Scientist: The target is a bacterial DUF1878 domain-containing protein, with this sequence: MSIELQEQIDKLRYHVKMLAESVDYREHPIPALVIQMDWDDSDLNRAHDVFEKYDEKLEAGEAVNWHEFEHKLREEFSIGYQTVKSIIIAFYANHQWTNVCREYAKAYECVEFHHITRGEGDL

The starting nanobody, numbered sequentially along its chain, is: QVQLQESGGGLVQPGGSLRLSCAASGFTYGIPFMSWVRQAPGEGREWVSSIDNIIRSTYYADSVKGRFTIARDNVKNTLYLLMDSLKSDDTAVYYCARSDDGLSVDEVKYWGQGTQVTVSS

Structure prediction before any mutation:
């Protein structure tokens, strides 16, 4: 790889970092999530597929095992519990899968989920 | 390949301050969850502080809350730990780590080499 091509790639990476730091996660939670997770489009689609599966269970009136849901996300992306919570918060802030997000948050109630479970302000 | 390099440790008197740095490389952008972990001589590893870069939240162990501040500069891929009001109990090797399974140190995927902090009169 030429030194000049690598220098151009490095400059583009620098510009992307500068732009990403200007992104407000509260206004643009999904771009912020995708960037910080280093996801491509197929990764984001896989996340949607997991949420969709459990949304269908809720719509069907099925009892949902929220430990199983969490485990599925952890395995799918090789992530831990804290990152699962961050994904929930991001989708809920983007008005996506809000029933799944709300029911999961009720099962694992914590300070981070108050705005989901109790309707409190921006916290 | 992901590499983490801590720096900024040293010898300080009780009540003193230090700023630790962790330079991260091998990431394209974004380090979704980063932590500081410490290990005192003859003891196990103890979680100190974490930052969630997705939702921009910070977390602290009770033993350091109010005295330590975790911060980041994602443009430089650098994580910081600002330590104030240092006590002898803070003497340890401090490690920068990627840990996203809460406070568990057993699931840490990447470790730095550590930087020694010694608090002694």
């Amino acid at each position: 790889m030429s030194i000049e091509l690598q220098e151009q790639i490095d400059k583009l990476r620098y510009h992307v970092k500068m732009l990403a730091e200007s992104v407000d996660y509260r206004e643009h939670p999904i771009p912020a999530l995708v960037i910080q997770m280093d996801w491509d489009d197929s990764d984001l689609n896989r996340a949607h597929d997991v949420f969709e599966k459990y949304d269908e269970k809720l719509e069907a009136g099925e009892a949902v095992n929220w430990h199983e849901f969490e485990h599925k996300l952890r395995e799918e992306f090789s992530i831990g519990y804290q990152t699962v919570k961050s994904i929930i918060i991001a989708f809920y802030a983007n008005h996506q899968w809000t029933n799944v997000c709300r029911e999961y948050a009720k099962a694992y109630e914590c300070v981070e989920f108050h705005h989901i479970t109790r309707g409190e302000g921006d916290l | 390949q992901v590499q983490l390099q801590e720096s900024g440790g040293g010898l300080v008197q009780p009540g003193g301050s230090l700023r630790l740095s962790c330079a991260a490389s091998g990431f394209t952008y974004g380090i979704p969850f980063m932590s500081w972990v410490r290990q005192a001589p003859g003891e196990g590893r103890e979680w100190v502080s974490s930052i969630d870069n997705i939702i921009r939240s910070t977390y602290y162990a009770d033993s350091v809350k109010g005295r330590f501040t975790i911060a980041r500069d994602n443009v430089k891929n650098t994580l910081y730990l600002l330590m104030d009001s240092l006590k002898s109990d803070d003497t340890a090797v401090y490690y920068c780590a990627r840990s996203d399974d809460g406070l568990s140190v057993d699931e840490v995927k990447y470790w730095g080499q550590g930087t020694q902090v010694t608090v002694s009169s």

Colleague: All the structures and effects on binding here come from computation, not measurement.

Scientist: What does Asp100→Asn/Glu107→Asp do in the binder's CDR3?

Colleague: It ranks worse than the start, which remains our template. Asn100 keeps contact with target Ile79 and Gly80 but loses the hydrogen bonds to Tyr81 and Thr83, and binder Asp101 loses its salt bridge to target Arg74. Position 107 makes no steady contact either way, so position 100 is the likelier cause.

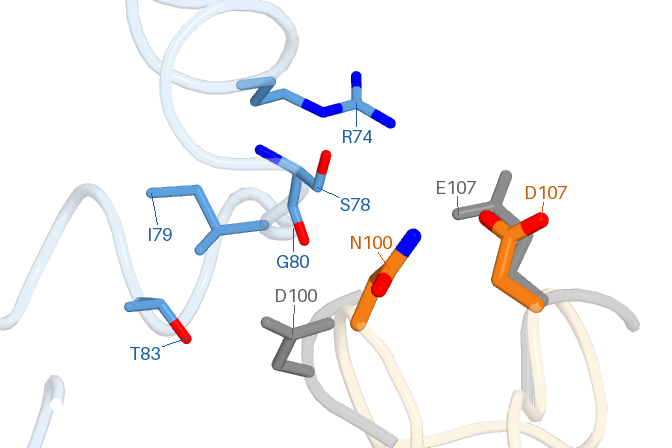
Asp100→Asn/Glu107→Asp near target Arg74, Ile79, Gly80 and Thr83, with old side chains gray, new ones orange and target residues blue. These views use one predicted model apiece and draw its polar contacts as dashes; the discussion ignores those that don't recur across predictions.

Scientist: And Asn53→Ser, in CDR2?

Colleague: It ranks about level, so the template stays. Both small polar residues only graze target Gln36. Binder Gly30 gains a backbone hydrogen bond to that glutamine, without evident benefit.

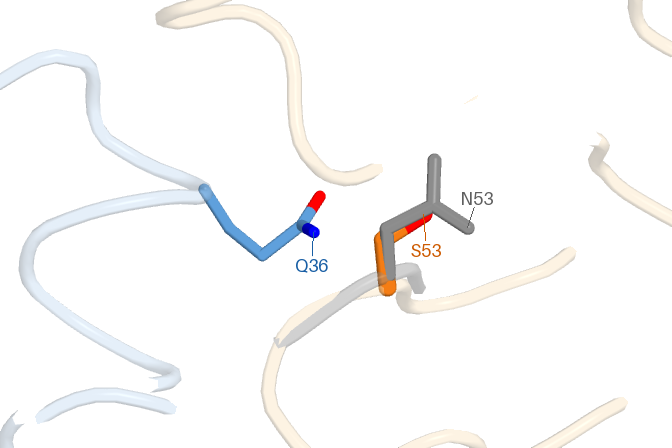
Asn53→Ser beside target Gln36.

Scientist: What about Ile31→Phe/Asn53→Leu, spanning CDR1 and CDR2?

Colleague: That is expected to enhance affinity, and becomes the template. Leu53 packs against Gln36 in a target helix, while position 31 still only brushes it. Binder Phe27 also gains contact with target Arg13 and Asp38. Leucine plausibly suits the glutamine's aliphatic stem, though neither substitution is tested alone.

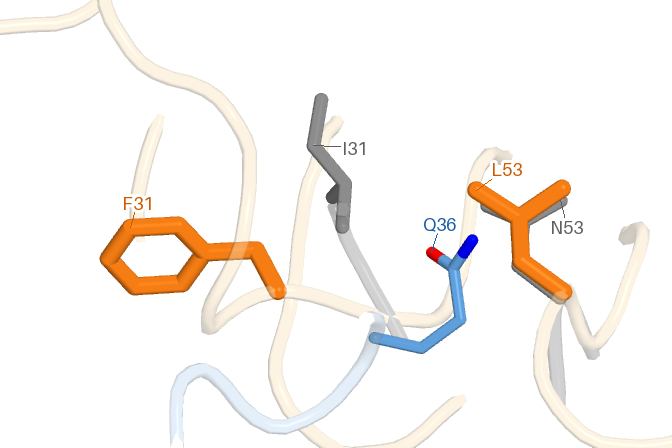
Ile31→Phe/Asn53→Leu around target Gln36.

Scientist: How does Phe27→Arg/Phe31→Ser fare in CDR1?

Colleague: Predicted affinity is essentially unchanged, and we keep the template. Arg27 gives up the ring's packing against target Arg13 and Asp38, and position 31 remains marginal. The contacts don't explain why that loss costs so little.

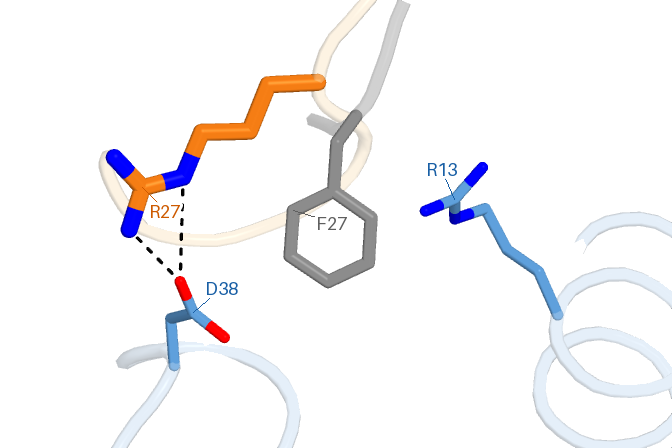
Phe27→Arg near target Arg13 and Asp38.

Scientist: And Arg56→Leu/Gly102→Ser, in CDR2 and CDR3?

Colleague: It comes out behind in the prediction. Leu56 still lies against target Tyr25 but cannot replace arginine's hydrogen bond to the Ala20 backbone, and binder Asn74 loses its bond to target Glu21. Position 102 was hardly engaged, so the missing polar contacts probably matter more.

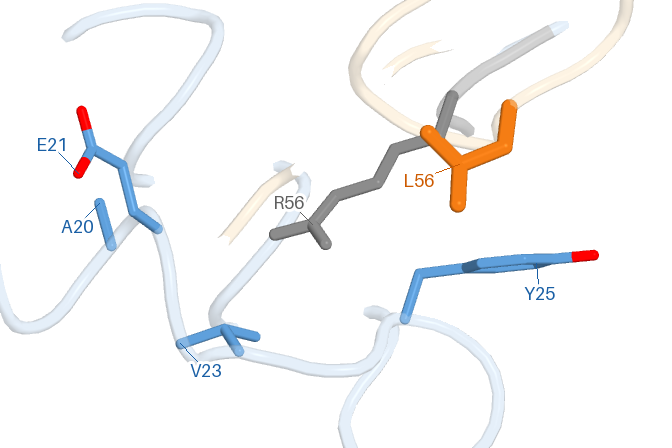
Arg56→Leu among target Ala20, Glu21, Val23 and Tyr25.

Scientist: What happens with Ile54→Asn, in CDR2?

Colleague: It ranks far worse. Ile54 nestles among the target's helical residues Leu33, Gln36, Met37 and Ser86; with asparagine, the binder cannot be placed reliably. A polar amide presumably pays heavily to shed its water in this partly hydrophobic patch.

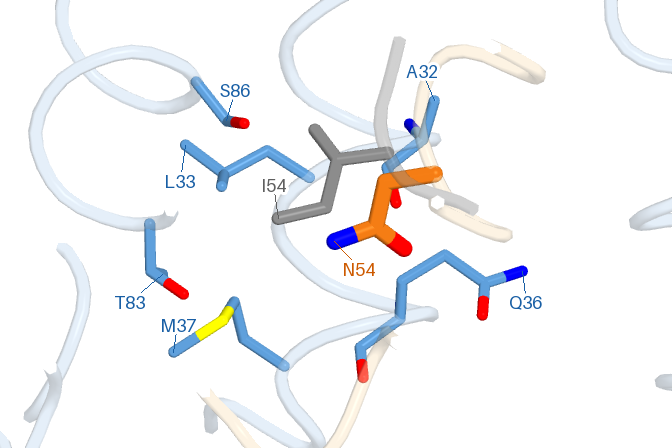
Ile54→Asn, overlaid on the template's pose, near target Leu33, Gln36, Met37 and Ser86.

Scientist: And Ile54→Ser/Ile55→Leu?

Colleague: This is expected to reduce affinity sharply, again with no dependable binding geometry. In the template, Ile55 extends the hydrophobic contact onto target Ser86 and Ile89. Another polar residue at 54 could account for the result, but reshaping 55 may contribute.

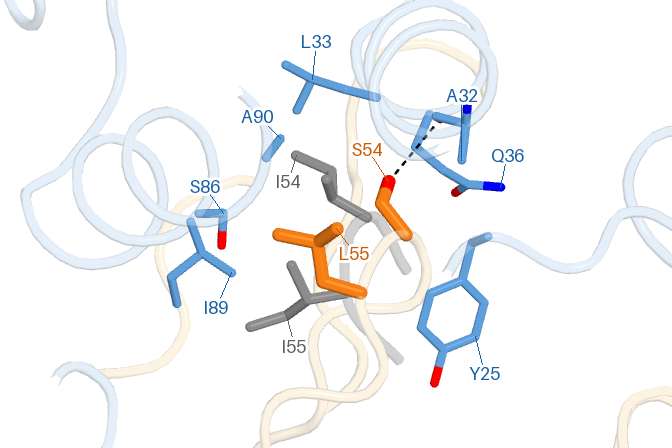
Ile54→Ser/Ile55→Leu near target Leu33, Gln36, Ser86 and Ile89.

Scientist: What does Asp101→Asn do in CDR3?

Colleague: It ties with the template, roughly, so aspartate stays. Asn101 keeps the packing against target Gly80 and the hydrogen bond to the Gln82 backbone, while losing the bond to Thr83. The negative charge appears dispensable here.

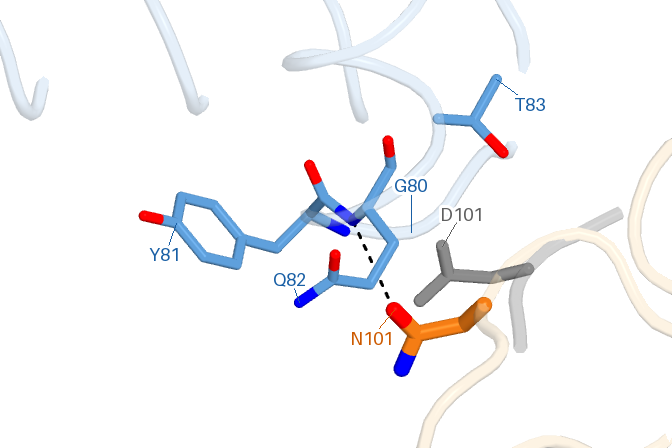
Asp101→Asn beside target Gly80, Gln82 and Thr83.

Scientist: How about Tyr29→Ile/Pro32→Ser, in CDR1?

Colleague: It falls far behind in the prediction, and no trustworthy complex emerges. Tyr29 had rested against target Ile35, Gln36 and Asp38, and Pro32 against Met37. Removing both a broad ring and a backbone-stiffening proline may unsettle the loop, but their shares can't be separated.

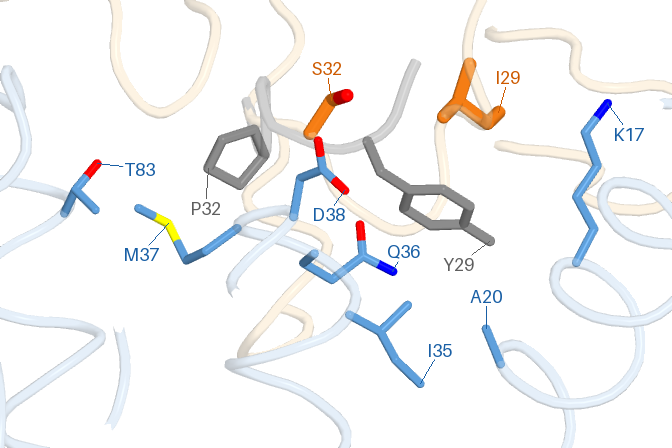
Tyr29→Ile/Pro32→Ser, overlaid on the template's pose, near target Ile35, Gln36, Met37 and Asp38.

Scientist: And Ile55→Thr/Asp101→Thr?

Colleague: That design ranks far worse. Thr55 still meets target Ser86 and Ile89, though it offers less hydrophobic surface. Thr101 loses the hydrogen bonds to the target's Gln82 and Thr83 backbone, perhaps because its hydroxyl has a shorter reach. Either change could be responsible.

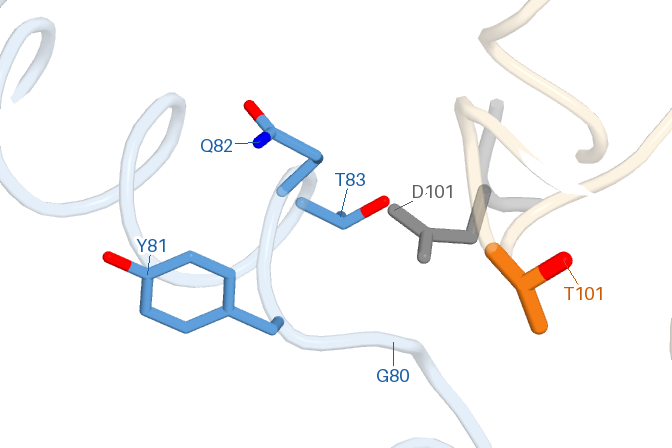
Asp101→Thr beside target Gly80, Gln82 and Thr83.

Scientist: What about Ile55→Gly/Asp100→Asn?

Colleague: A large drop in affinity is expected. Lacking a side chain, Gly55 abandons target Ser86 and Ile89, whereas Asn100 retains its backbone hydrogen bond to target Thr83. That points toward position 55, although Asn100 also appeared in an earlier design that ranked worse.

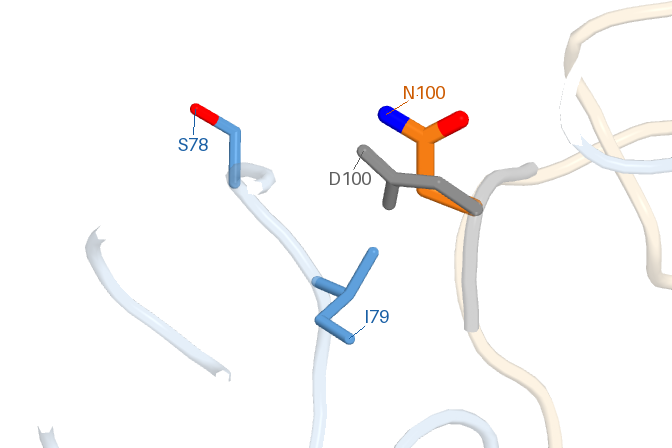
Asp100→Asn near target Ser78 and Ile79.

Scientist: How does Gly30→Gln/Phe33→Thr do, in CDR1?

Colleague: It comes out far behind in the prediction. Gly30's backbone pairing with target Gln36 gives way to a bond to the Met37 backbone, and Thr33 reaches target Gln82 but no longer Thr83. Binder Phe27 and Tyr29 lose packing too, suggesting a shifted loop that new contacts elsewhere don't make up for.

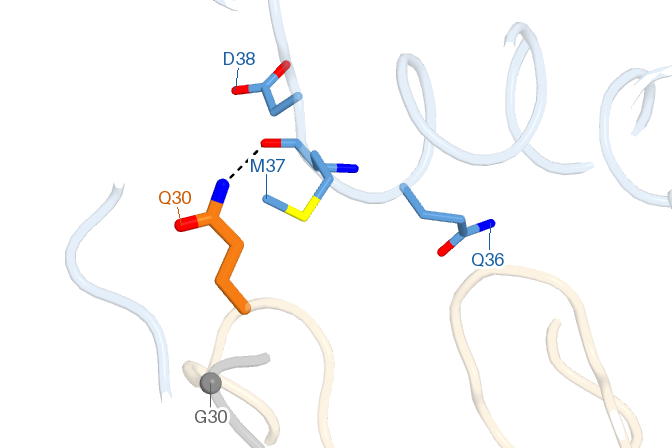
Gly30→Gln near target Gln36, Met37 and Asp38, with the template overlaid on the new pose.

Scientist: And Phe27→Tyr/Asp100→Glu?

Colleague: It ranks better and is our new template. Tyr27 preserves the ring's packing against target Arg13 and Asp38 and adds a hydrogen bond to Asp38, a natural partner for a hydroxyl. Glu100 keeps the backbone bond to target Thr83. The added bond is an appealing explanation, but glutamate may help as well.

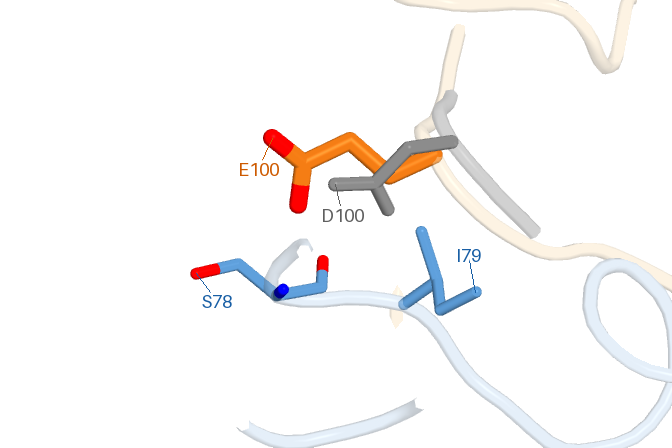
Asp100→Glu near target Ser78 and Ile79.

Scientist: What comes of Gly30→Thr/Leu53→Gln?

Colleague: It is expected to reduce affinity greatly. Gln53 still packs against target Gln36, but Thr30 loses the backbone bond there. It leans on target Asp38 instead, while binder Tyr27 and Tyr29 lose hold of that residue. Both glycine replacements accompany disturbed CDR1 contacts, so a side chain may crowd this spot, though neither is made alone.

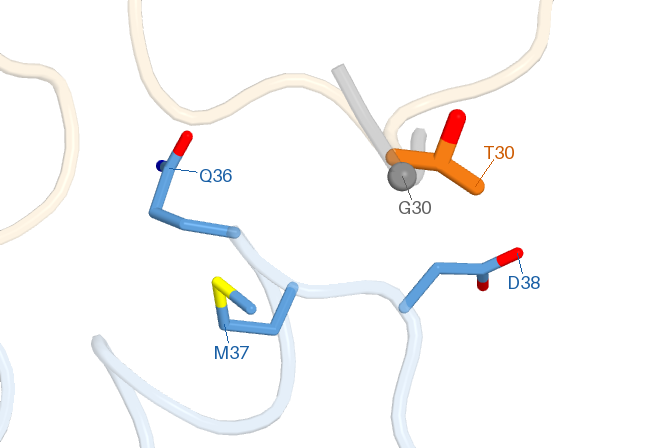
Gly30→Thr near target Gln36, Met37 and Asp38.

Scientist: And Tyr27→Phe/Glu107→Asp?

Colleague: This ranks worse. Phe27 packs as tyrosine did but cannot make its hydrogen bond to target Asp38, which fits a useful role for the hydroxyl. However, position 107 also loses a glancing contact with target Gly80, and binder Arg56 loses its bonds to the target backbone at Ala20 and Val23.

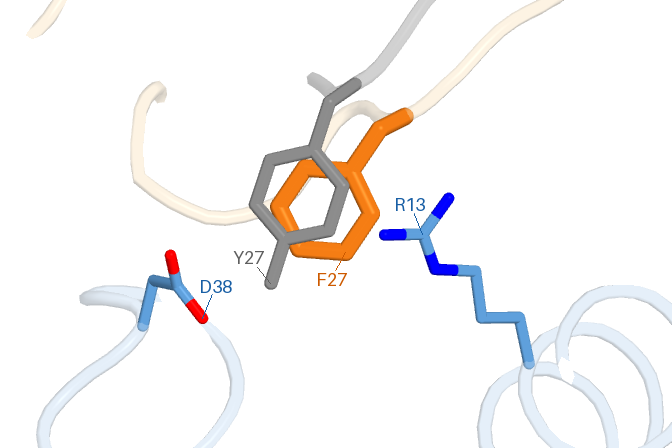
Tyr27→Phe near target Arg13 and Asp38.

Scientist: What about Tyr29→Phe/Leu53→Val?

Colleague: The prediction puts it behind the template. Phe29 still meets target Ile35 and Asp38 and adds Lys17, while the shorter Val53 still touches target Gln36. These contacts offer no clear reason for the decline.

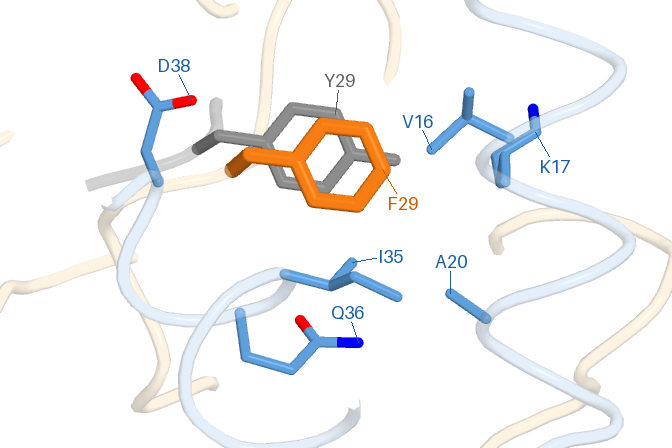
Tyr29→Phe among target Lys17, Ile35, Gln36 and Asp38.

Scientist: How does Glu100→Arg fare?

Colleague: It comes out ahead in the prediction and takes over as template. Arg100 retains the backbone bond to target Thr83 and adds hydrogen bonds to the backbone of Phe77 and Ser78, where a helix gives way to a loop. Its long side chain can donate to carbonyl oxygens, as glutamate cannot, which probably explains the gain.

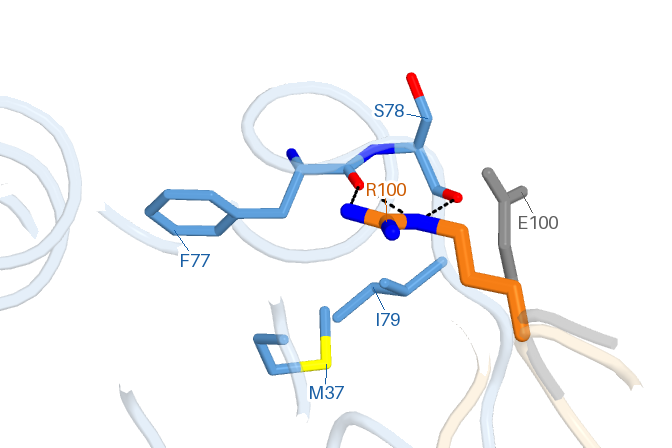
Glu100→Arg near target Phe77, Ser78 and Ile79.

Scientist: And Pro32→Asn, in CDR1?

Colleague: It ranks far worse. Proline's packing against target Met37 is exchanged for a hydrogen bond to Gln36. That bond apparently cannot replace a nonpolar contact with methionine, the ring's restraint on the loop, or both.

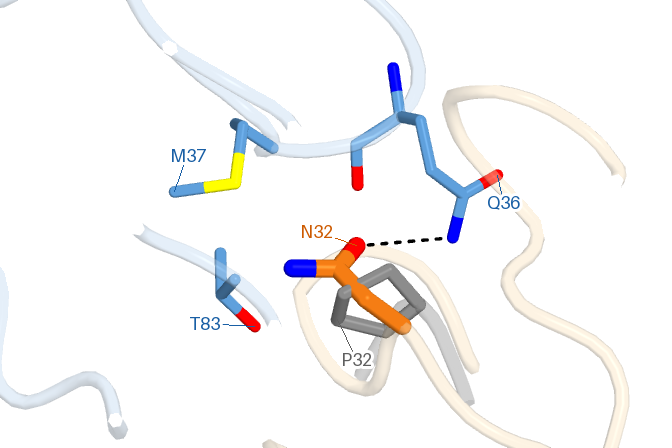
Pro32→Asn near target Gln36, Met37 and Thr83.

Scientist: Which design is best overall?

Colleague: The one carrying Phe27→Tyr/Ile31→Phe/Asn53→Leu/Asp100→Arg relative to the start. It ranks far better than the start, with a confidently modelled interface. Its sequence is: QVQLQESGGGLVQPGGSLRLSCAASGYTYGFPFMSWVRQAPGEGREWVSSIDLIIRSTYYADSVKGRFTIARDNVKNTLYLLMDSLKSDDTAVYYCARSRDGLSVDEVKYWGQGTQVTVSS

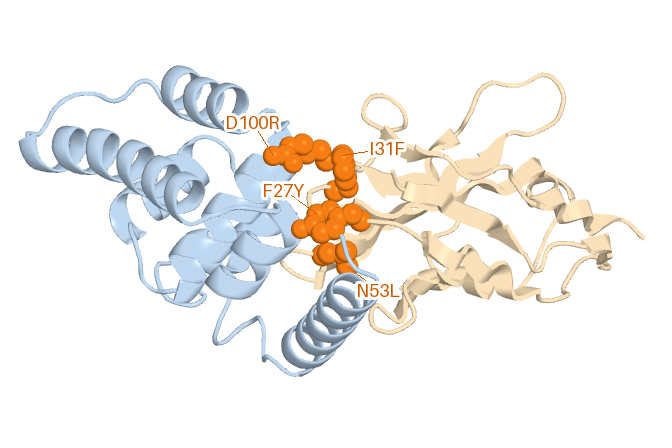
The whole final complex, with the target pale blue, the binder pale orange and side chains that differ from the start as orange spheres.

Scientist: So what does this target want from a binder?

Colleague: The predictions favor a hydrophobic center: binder Ile54 against target Leu33, Met37 and Ser86, Ile55 against target Ser86 and Ile89, and Pro32 against target Met37. Alongside, the best design rests Leu53 on target Gln36, Tyr29 on target Ile35 and Asp38, and Phe33 on target Gln82, although the support for those choices comes from paired substitutions.

Around that center, they favor hydrogen bonds, often to the target's backbone. On the binder, that means long donors at Arg100 and probably Arg56, aspartate or asparagine at 101, glycine at 30 for a close backbone approach, and tyrosine at 27 to meet target Asp38. Position 31 looks tolerant.

They disfavor polar replacements at 32 and 54 and, less certainly, smaller residues at 55 or added bulk at 30. Above all, they warn against giving up central nonpolar packing, even in return for a new hydrogen bond.